The target was an acetyltransferase from Betaproteobacteria.

Target sequence: MTTSTAVQFLAVTDADFDALADLRALAMRPSLERLGRYDPERSRQRLRASFVAADTRWISLDGAQVGFYALAAEEDALRLKHLYLHPDAQGKGLGRKVVDRAIAQAHETSRTLRLTALRGSESNAFYLRCGFVQTGEEQWDIHYEYRR

Starting minibinder: SREIERLIEQMMRIVKRLYRAYKRLIRASGGSKRQRRLLEFSLNARFRASMRALREALRAVRRKR

Co-folded model of the target and the binder:
């Protein structure tokens, strides 16, 4: 009997913060090291400042929590604030599943879907392939909006 | 309130037992090193979150004395 890989999106509580911070640090380490900006304590502090459990979901693959994302409502937009996958779970289409989920939610609520990516990271190419277009650029960040 | 404290402490013991059992199962598995790392990360995340929640509940019950 053939069974598909199961992907689930599960609730997050405040008690999960340390695990989310550790996961984000693992996921970002290669990019931040290349830029000379890897600082795990700083990264944890930045996540704490922006963390809202109600906006956040675990990405679960076959019962293992392998990533997380957050969707935050803004005035007329929905913002994908975080999308991080454990390095060992990358390359399995999970990022696309999250983006599709975010697109559906933006459509259901009549909001524009927006995000920001780290300049120079591989995520920029990923979001372009998903149908996002660049709407702005800063020293460290590229801003995107979904158009398709 | 003492009964509630004992229940929380019992839950903490059960969570610790489950953690140890699952950790042994992952380490004994025939899966790849990559898969074992992922399962251990997820197990540790769930364990830490459960213990933090239970410790907070215990502190809250004790403050009401």
């Amino acid at each position: 009997m053939t069974t598909s890989t199961a992907v689930q999106f599960l609730a997050v509580t405040d008690a999960d913060f340390d695990a989310l911070a550790d996961l984000r640090a693992l996921a970002m380490r290669p990019s931040l090291e290349r830029l000379g900006r890897y600082d795990p304590e700083r990264s944890r502090q930045r996540l704490r400042a922006s963390f809202v459990a109600a906006d956040t979901r675990w990405i679960s693959l076959d019962g293992a929590q392998v990533g997380f994302y957050a969707l935050a409502a803004e005035e007329d937009a929905l913002r994908l604030k975080h999308l991080y996958l454990h390095p060992d779970a990358q390359g399995k289409g999970l990022g696309r599943k999250v983006v599709d989920r975010a697109i559906a939610q933006a459509h259901e609520t009549s909001r524009t879907l927006r995000l920001t990516a780290l300049r120079g990271s591989e995520s920029n190419a990923f979001y372009l392939r998903c149908g996002f277009v660049q709407t702005g650029e800063e020293q460290w960040d590229i801003h995107y909006e979904y158009r398709r | 309130s003492r009964e509630i404290e004992r229940l929380i402490e019992q839950m903490m013991r059960i969570v610790k037992r489950l953690y140890r059992a699952y950790k042994r199962l992952i380490r004994a598995s025939g899966g790849s090193k990559r898969q074992r790392r992922l399962l251990e990360f997820s197990l540790n995340a769930r364990f830490r979150a459960s213990m933090r929640a239970l410790r907070e509940a215990l502190r809250a019950v004790r403050r009401k004395r």

All structures and changes in binding described here were predictions, and none was measured.

The first round made three edits in the binder's second helix: R34N, R37E and R46E. R34 and R37 had formed salt bridges with the target's D88, while R46 had hydrogen-bonded to the backbone of the target's G63. The modelled interaction became weaker, and the starting design remained the baseline. The variant could not be placed reliably on the target. Losing positive charge beside an aspartate, and introducing a negative one, was a plausible cause, although the edits could not be separated.

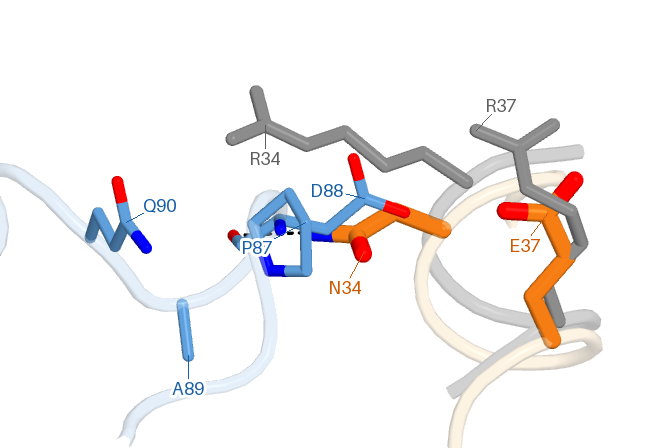
R34N and R37E beside target residues P87, D88, A89 and Q90, with old side chains in gray, new ones in orange and the target's residues in blue. Only one of the repeated predictions is pictured each time, with dashes for its possible hydrogen bonds; some don't hold up in repeat predictions, and the text doesn't count them.

Round two tested R46K alone, replacing the arginine that bonded to the target's G63 backbone. The predicted effect was positive, and the variant became the baseline. Lysine kept the hydrogen bond and also lay against the target's Q65. Its slimmer, flexible side chain probably fitted this spot better while still offering a donor to the backbone.

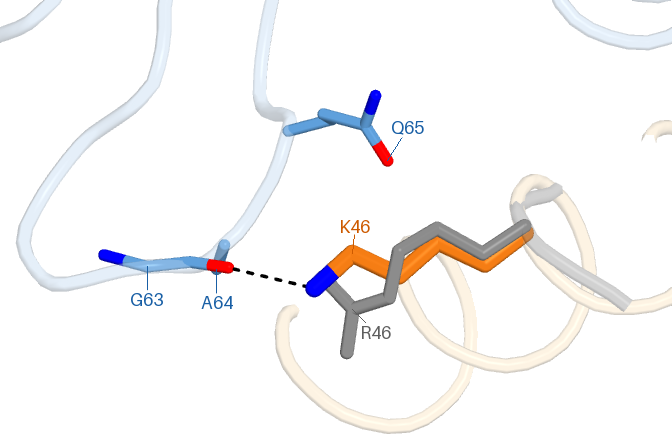
R46K with target residues G63, A64 and Q65.

Next came A45F and K46F. The binder's A45 had only grazed the target's A19 and W58, and K46 had contacted its G63 and Q65. This pair came out far behind in the prediction and was dropped. No dependable binding arrangement emerged. A phenylalanine side chain cannot donate the hydrogen bond that lysine supplied, and the two rings may also have crowded the interface.

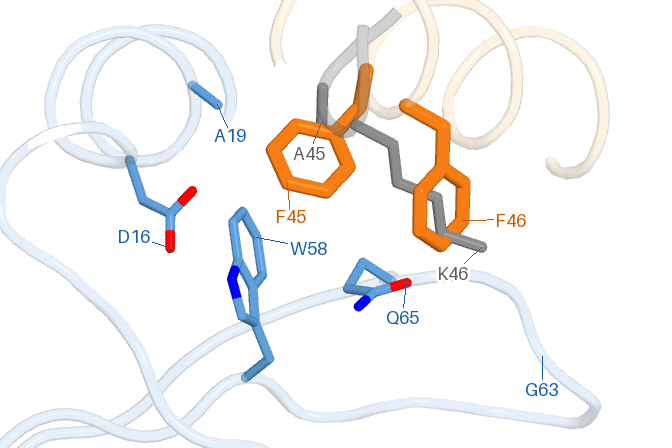
A45F and K46F among target residues D16, A19, W58, G63 and Q65.

Round four combined R48K, A49G and R52Q, further along the same helix. Binder R48 had formed salt bridges with the target's D18 and D22, A49 had rested on its A15 and D16, and R52 had touched its A15 and paired with its D18. The modelled interaction grew stronger, so all three edits entered the baseline. K48 retained the bridge to D22, Q52 stayed against A15, and G49 made only glancing contact. The binder's R48 and R52 had also been close to the target's R44 and R48, respectively, so relief of charge repulsion may have outweighed the lost bridges to D18.

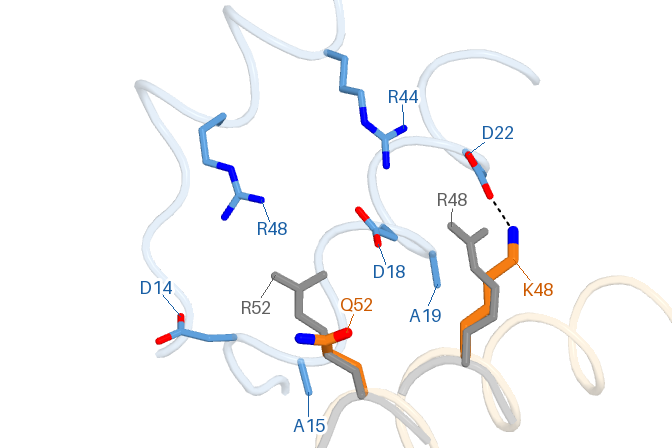
R48K and R52Q with target residues A15, D18, D22, R44 and R48.

In round five, R34K was paired with K48A. Binder R34 had lain against the target's D88, forming a salt bridge with it and hydrogen bonds to the backbone of D88 and Q90, while K48 had bridged to the target's D22. The predicted effect was negative, and the baseline stood. K34 still touched D88 but lost the polar interactions, A48 merely brushed the target's A15, and binder F41 lost contact with the target's L26. Positive charge alone seemed insufficient at position 34, perhaps because lysine lacks arginine's broad array of hydrogen-bond donors, but the missing D22 bridge could also have contributed.

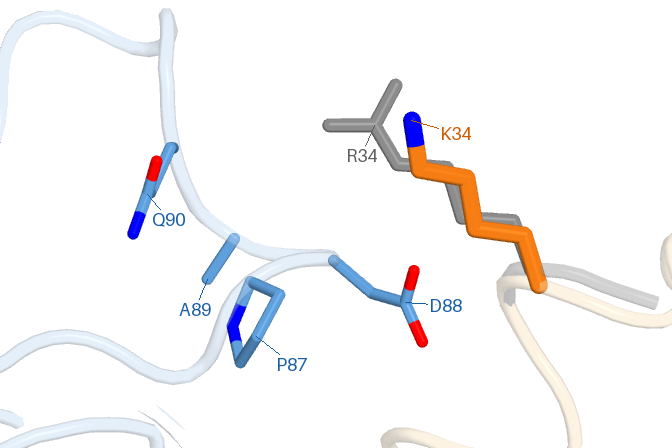
R34K beside target residues P87, D88, A89 and Q90.

The sixth round introduced R37K and A53S. Binder R37 had paired with the target's D88, and A53 had scarcely reached its A15. The modelled interaction became much weaker, and neither edit was kept. The variant's position on the target was uncertain. Arginine's reach may have mattered at position 37, though the serine could not be excluded as a cause.

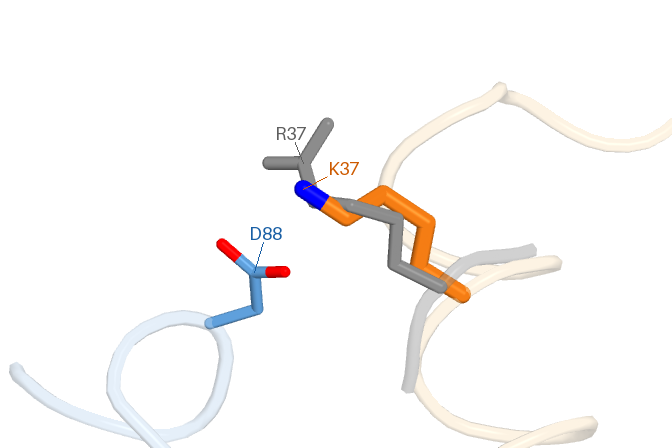
R37K and the target's D88.

L38Y and A45G followed. Binder L38 had nestled among the target's V66, H86, D88 and A89, whereas A45 had lightly touched its A19 and W58. In the prediction the variant fell far behind the baseline, which was retained. It found no convincing placement. Tyrosine may have been a poor shape for the leucine's site, and glycine may have loosened the helix in the middle of the interface.

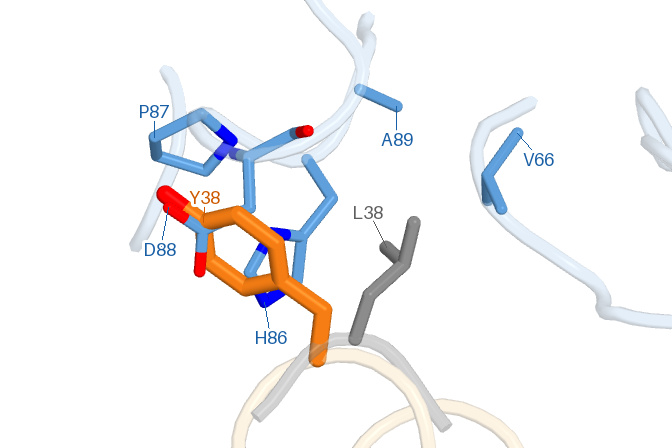
L38Y, overlaid on the earlier design's pose, with target residues V66, H86, P87, D88 and A89.

Round eight made R34N and L38F, altering the arginine that engaged the target's D88 and Q90 and the leucine seated beside its V66, H86 and A89. The predicted effect was strongly negative, and both edits were discarded. No trustworthy complex was obtained. Asparagine is short and uncharged, and phenylalanine is larger and flatter than leucine, so either could have disturbed this end of the interface.

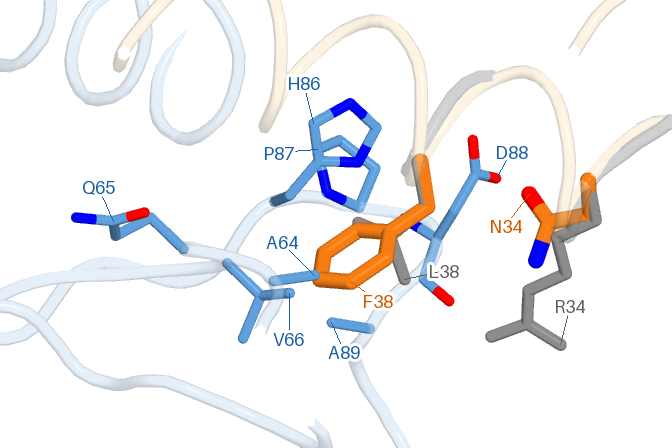
L38F and R34N, overlaid on the earlier design's pose, near target residues V66, H86, D88 and A89.

Round nine changed only one residue, with R34Y replacing the binder's link to the target's D88 and Q90. The modelled interaction weakened sharply, leaving the baseline unchanged. This single edit was enough to make the binding arrangement uncertain. Tyrosine is large and can hydrogen-bond, but cannot form a salt bridge. Together with the asparagine and lysine variants, this suggested that the site favored both arginine's charge and its geometry.

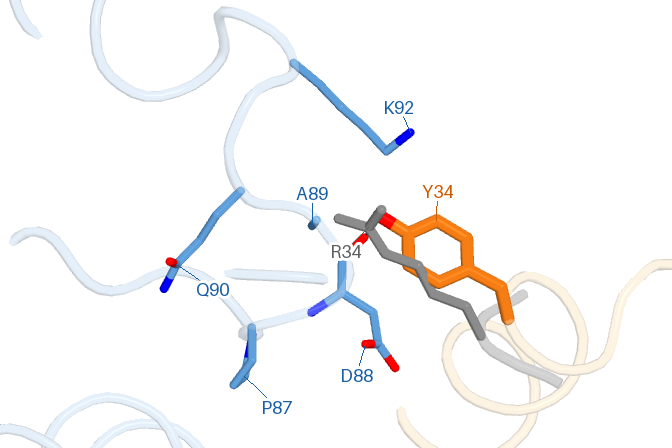
R34Y with target residues P87, D88, A89, Q90 and K92.

The tenth round joined G49P with K64R. Binder G49 had skimmed the target's A15 and D16, and K64 had made no lasting contact. The variant came out far behind in the prediction and was set aside. P49 pressed against A15, but binder Q52 lost its own contact with that residue, and R64 remained unengaged. Proline lacks the backbone hydrogen needed for regular helical bonding, so it probably distorted the helix.

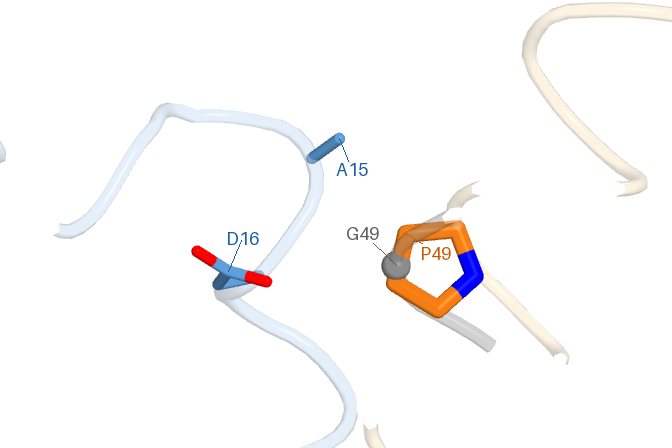
G49P beside the target's A15 and D16.

Round eleven brought S1M, L18D and Q52R. Of the original binder residues, only Q52 had steadily touched the target, at A15. The predicted effect was negative, so the baseline was kept. R52 maintained that contact and regained the salt bridge to the target's D18, while the other two positions stayed out of contact. The extra bridge therefore did not guarantee a gain. A charged residue in place of L18, in the first helix, may have unsettled the binder's own fold.

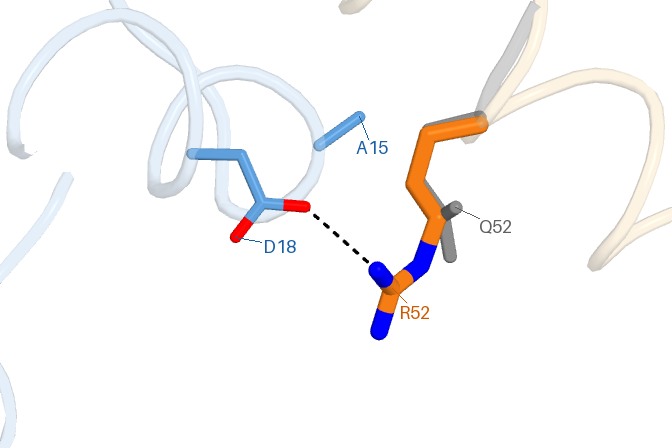
Q52R with the target's A15 and D18.

L39S and F41H made up round twelve. Binder L39 had just reached the target's A64, while F41 had sat against its L23, L26 and H86. The modelled interaction became far weaker, and the edits were not retained. Where the variant would sit was unclear. Histidine is smaller and more polar than phenylalanine, and was probably a poorer partner for the target's leucines, though L39S also removed a nonpolar side chain.

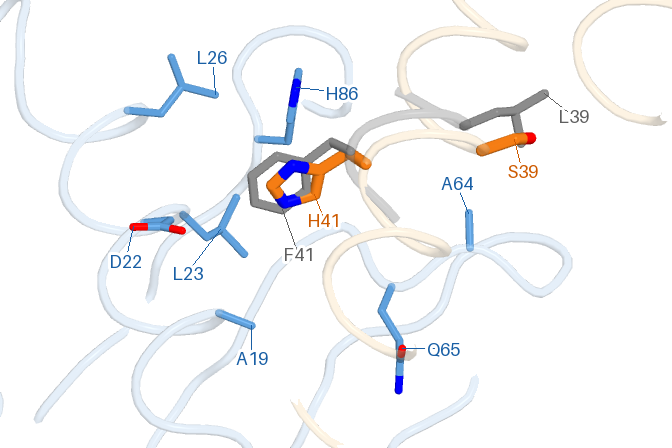
F41H and L39S near target residues L23, L26, A64 and H86.

Round thirteen tried G31H, in a binder loop, and E56N, in the second helix. Neither original residue had held a steady contact with the target. The pair came out ahead in the prediction and was carried forward in a new baseline. H31 remained unengaged, and N56 only brushed the target's A15, so contacts did little to explain the gain. Removing a negative charge near an acidic stretch of the target was one possible reason.

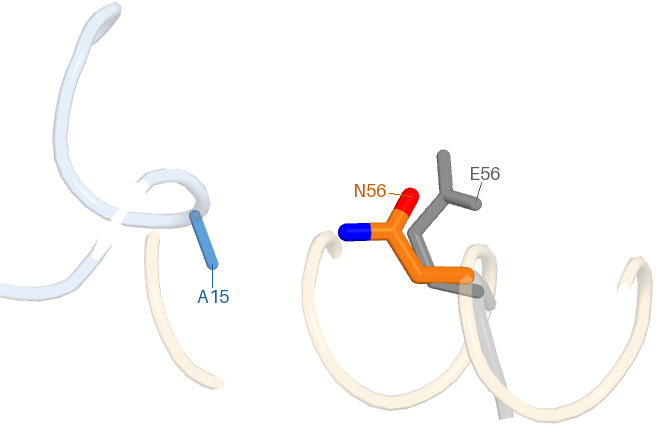
E56N and the target's A15.

The next round combined A21V, G49A and V61A. Binder G49 had lain lightly against the target's A15 and D16, while A21 and V61 had lacked regular contacts. The modelled interaction got weaker, and the baseline was unchanged. A49 packed against D16, and the other two positions still made no steady contact. With the proline result, this suggested little benefit from filling position 49, although the other edits might have altered the binder's internal packing.

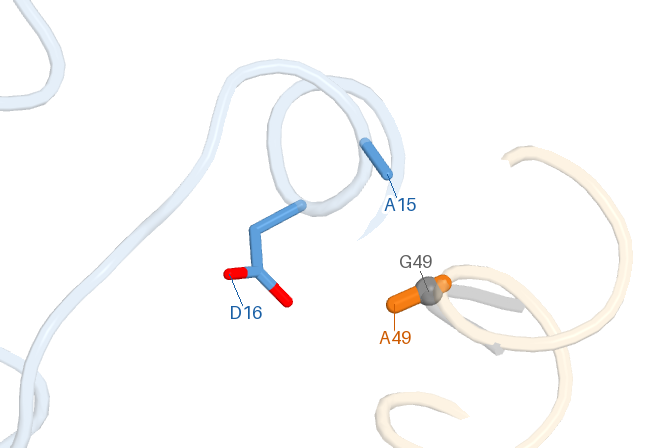
G49A beside the target's A15 and D16.

Round fifteen applied L38S and F41H. Binder L38 had contacted the target's V66, H86, D88 and A89, and F41 its L23, L26 and H86. The predicted effect was heavily negative, and the variant was rejected. It could not be positioned with confidence. Both replacements were smaller and more polar, and probably removed much of the hydrophobic contact around H86.

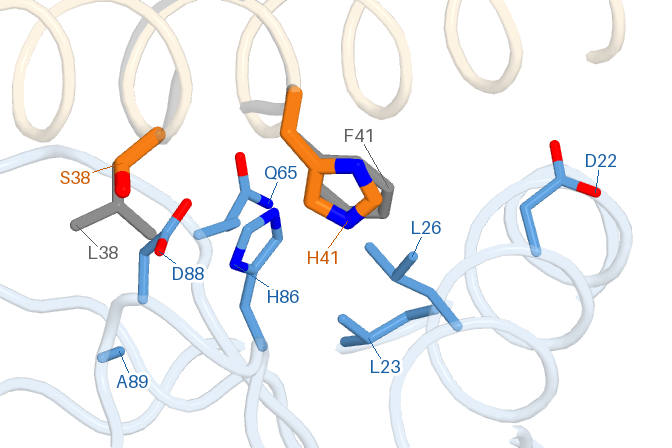
F41H and L38S, overlaid on the earlier design's pose, with target residues L23, L26, H86, D88 and A89.

In round sixteen, L38F and F41Y altered the same two residues beside the target's H86. They were joined by S42T, at a serine that had touched the target's A64 and Q65 and hydrogen-bonded to the Q65 backbone. The variant ended far behind in the prediction and was not adopted. No reliable arrangement was found. Each edit was chemically conservative but added bulk, suggesting that this closely fitted patch had little room to spare.

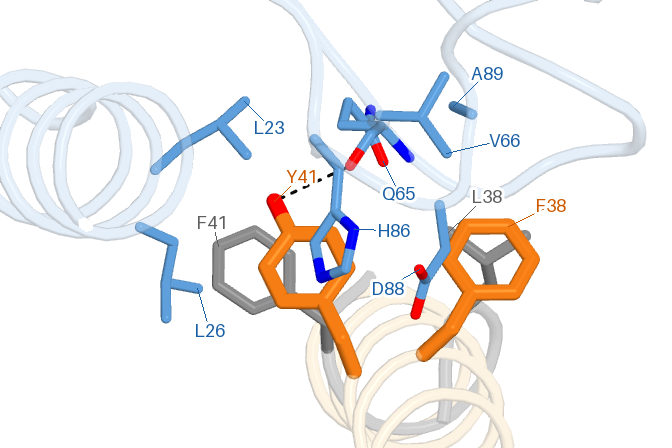
F41Y and L38F among target residues L23, L26, Q65, V66, H86, D88 and A89.

Round seventeen paired L38Y with K46R, changing the leucine beside the target's V66, H86, D88 and A89 and the lysine beside its G63 and Q65. The modelled interaction was much weaker, so the baseline remained. Yet Y38 kept the leucine's contacts and added the target's A64, R46 kept the lysine's contacts, and binder R37 newly packed against D88. These contacts did not explain the loss. Reversing round two's edit may have contributed, and every variant that replaced L38 had also fared poorly.

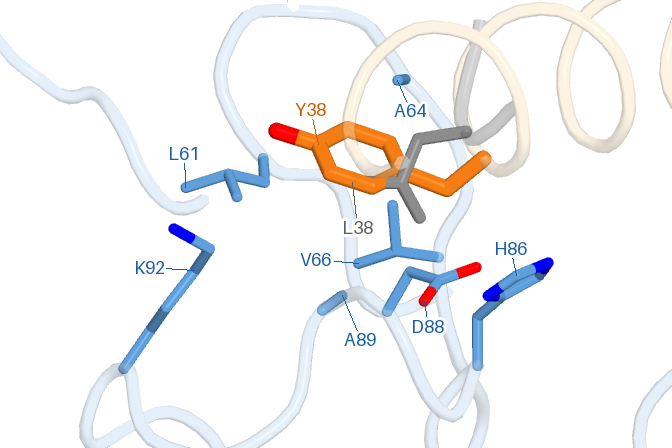
L38Y with target residues A64, V66, H86, D88 and A89.

Round eighteen made Y22E in the first helix and L43N in the second. Neither binder residue had been in steady contact with the target. The predicted effect was positive, and both edits joined the baseline. The new side chains made no steady contact either, leaving the gain unexplained at the interface. Exchanging largely nonpolar residues for polar ones may have acted indirectly, through the binder's shape or surface.

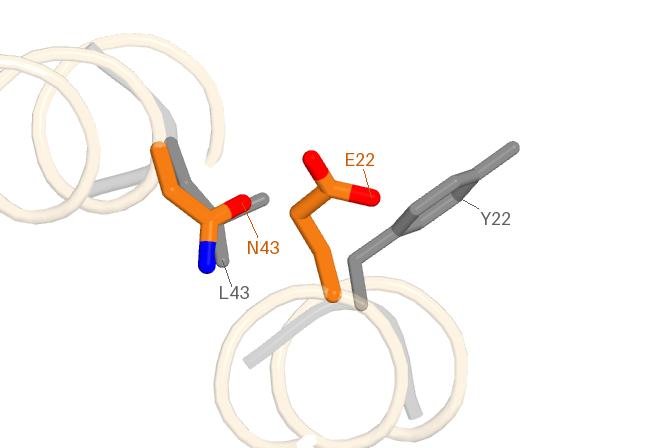
Y22E and L43N, with no target residue close enough to be drawn.

This design was the best overall, carrying Y22E, G31H, L43N, R46K, R48K, A49G, R52Q and E56N. Its modelled interaction was far stronger than the starting design's, and its interface was predicted with confidence.

Final sequence: SREIERLIEQMMRIVKRLYRAEKRLIRASGHSKRQRRLLEFSNNAKFKGSMQALRNALRAVRRKR

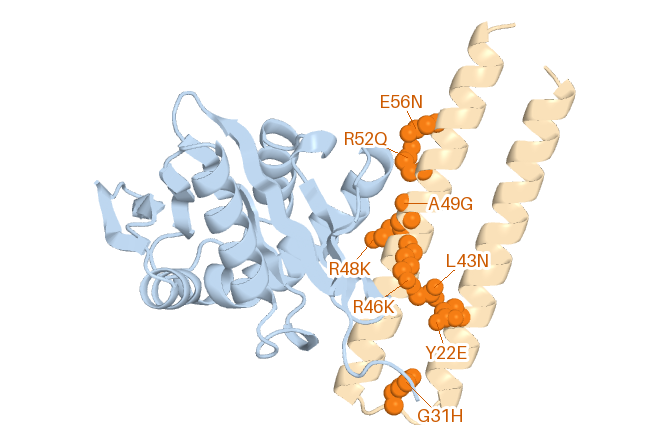
The whole final complex, with the target in pale blue, the binder in pale orange and side chains that differ from the start as orange spheres.

The predictions favored a binder whose second helix carried the interface. At one end, they favored arginines at positions 34 and 37 to pair with the target's D88, with R34 also bonding to the target's Q90 backbone. In the middle, they favored leucine at 38 against the target's V66, H86, D88 and A89, phenylalanine at 41 against its D22, L23, L26 and H86, and a small serine at 42 bonding to its Q65 backbone. Further along, the preferred design used lysine at 46 for the target's G63 and Q65, lysine at 48 for its D22, and glycine at 49 with neutral glutamine at 52 near its A15.

The predictions disfavored replacing either D88-binding arginine, making positions 38 and 41 bulkier or more polar, placing phenylalanines at 45 and 46, and putting proline at 49. Only R46K and R34Y were tested alone, so the other preferences rested on combined edits. Added contacts did not reliably strengthen the modelled interaction, which benefited instead from keeping the central fit intact while adjusting the residues around it.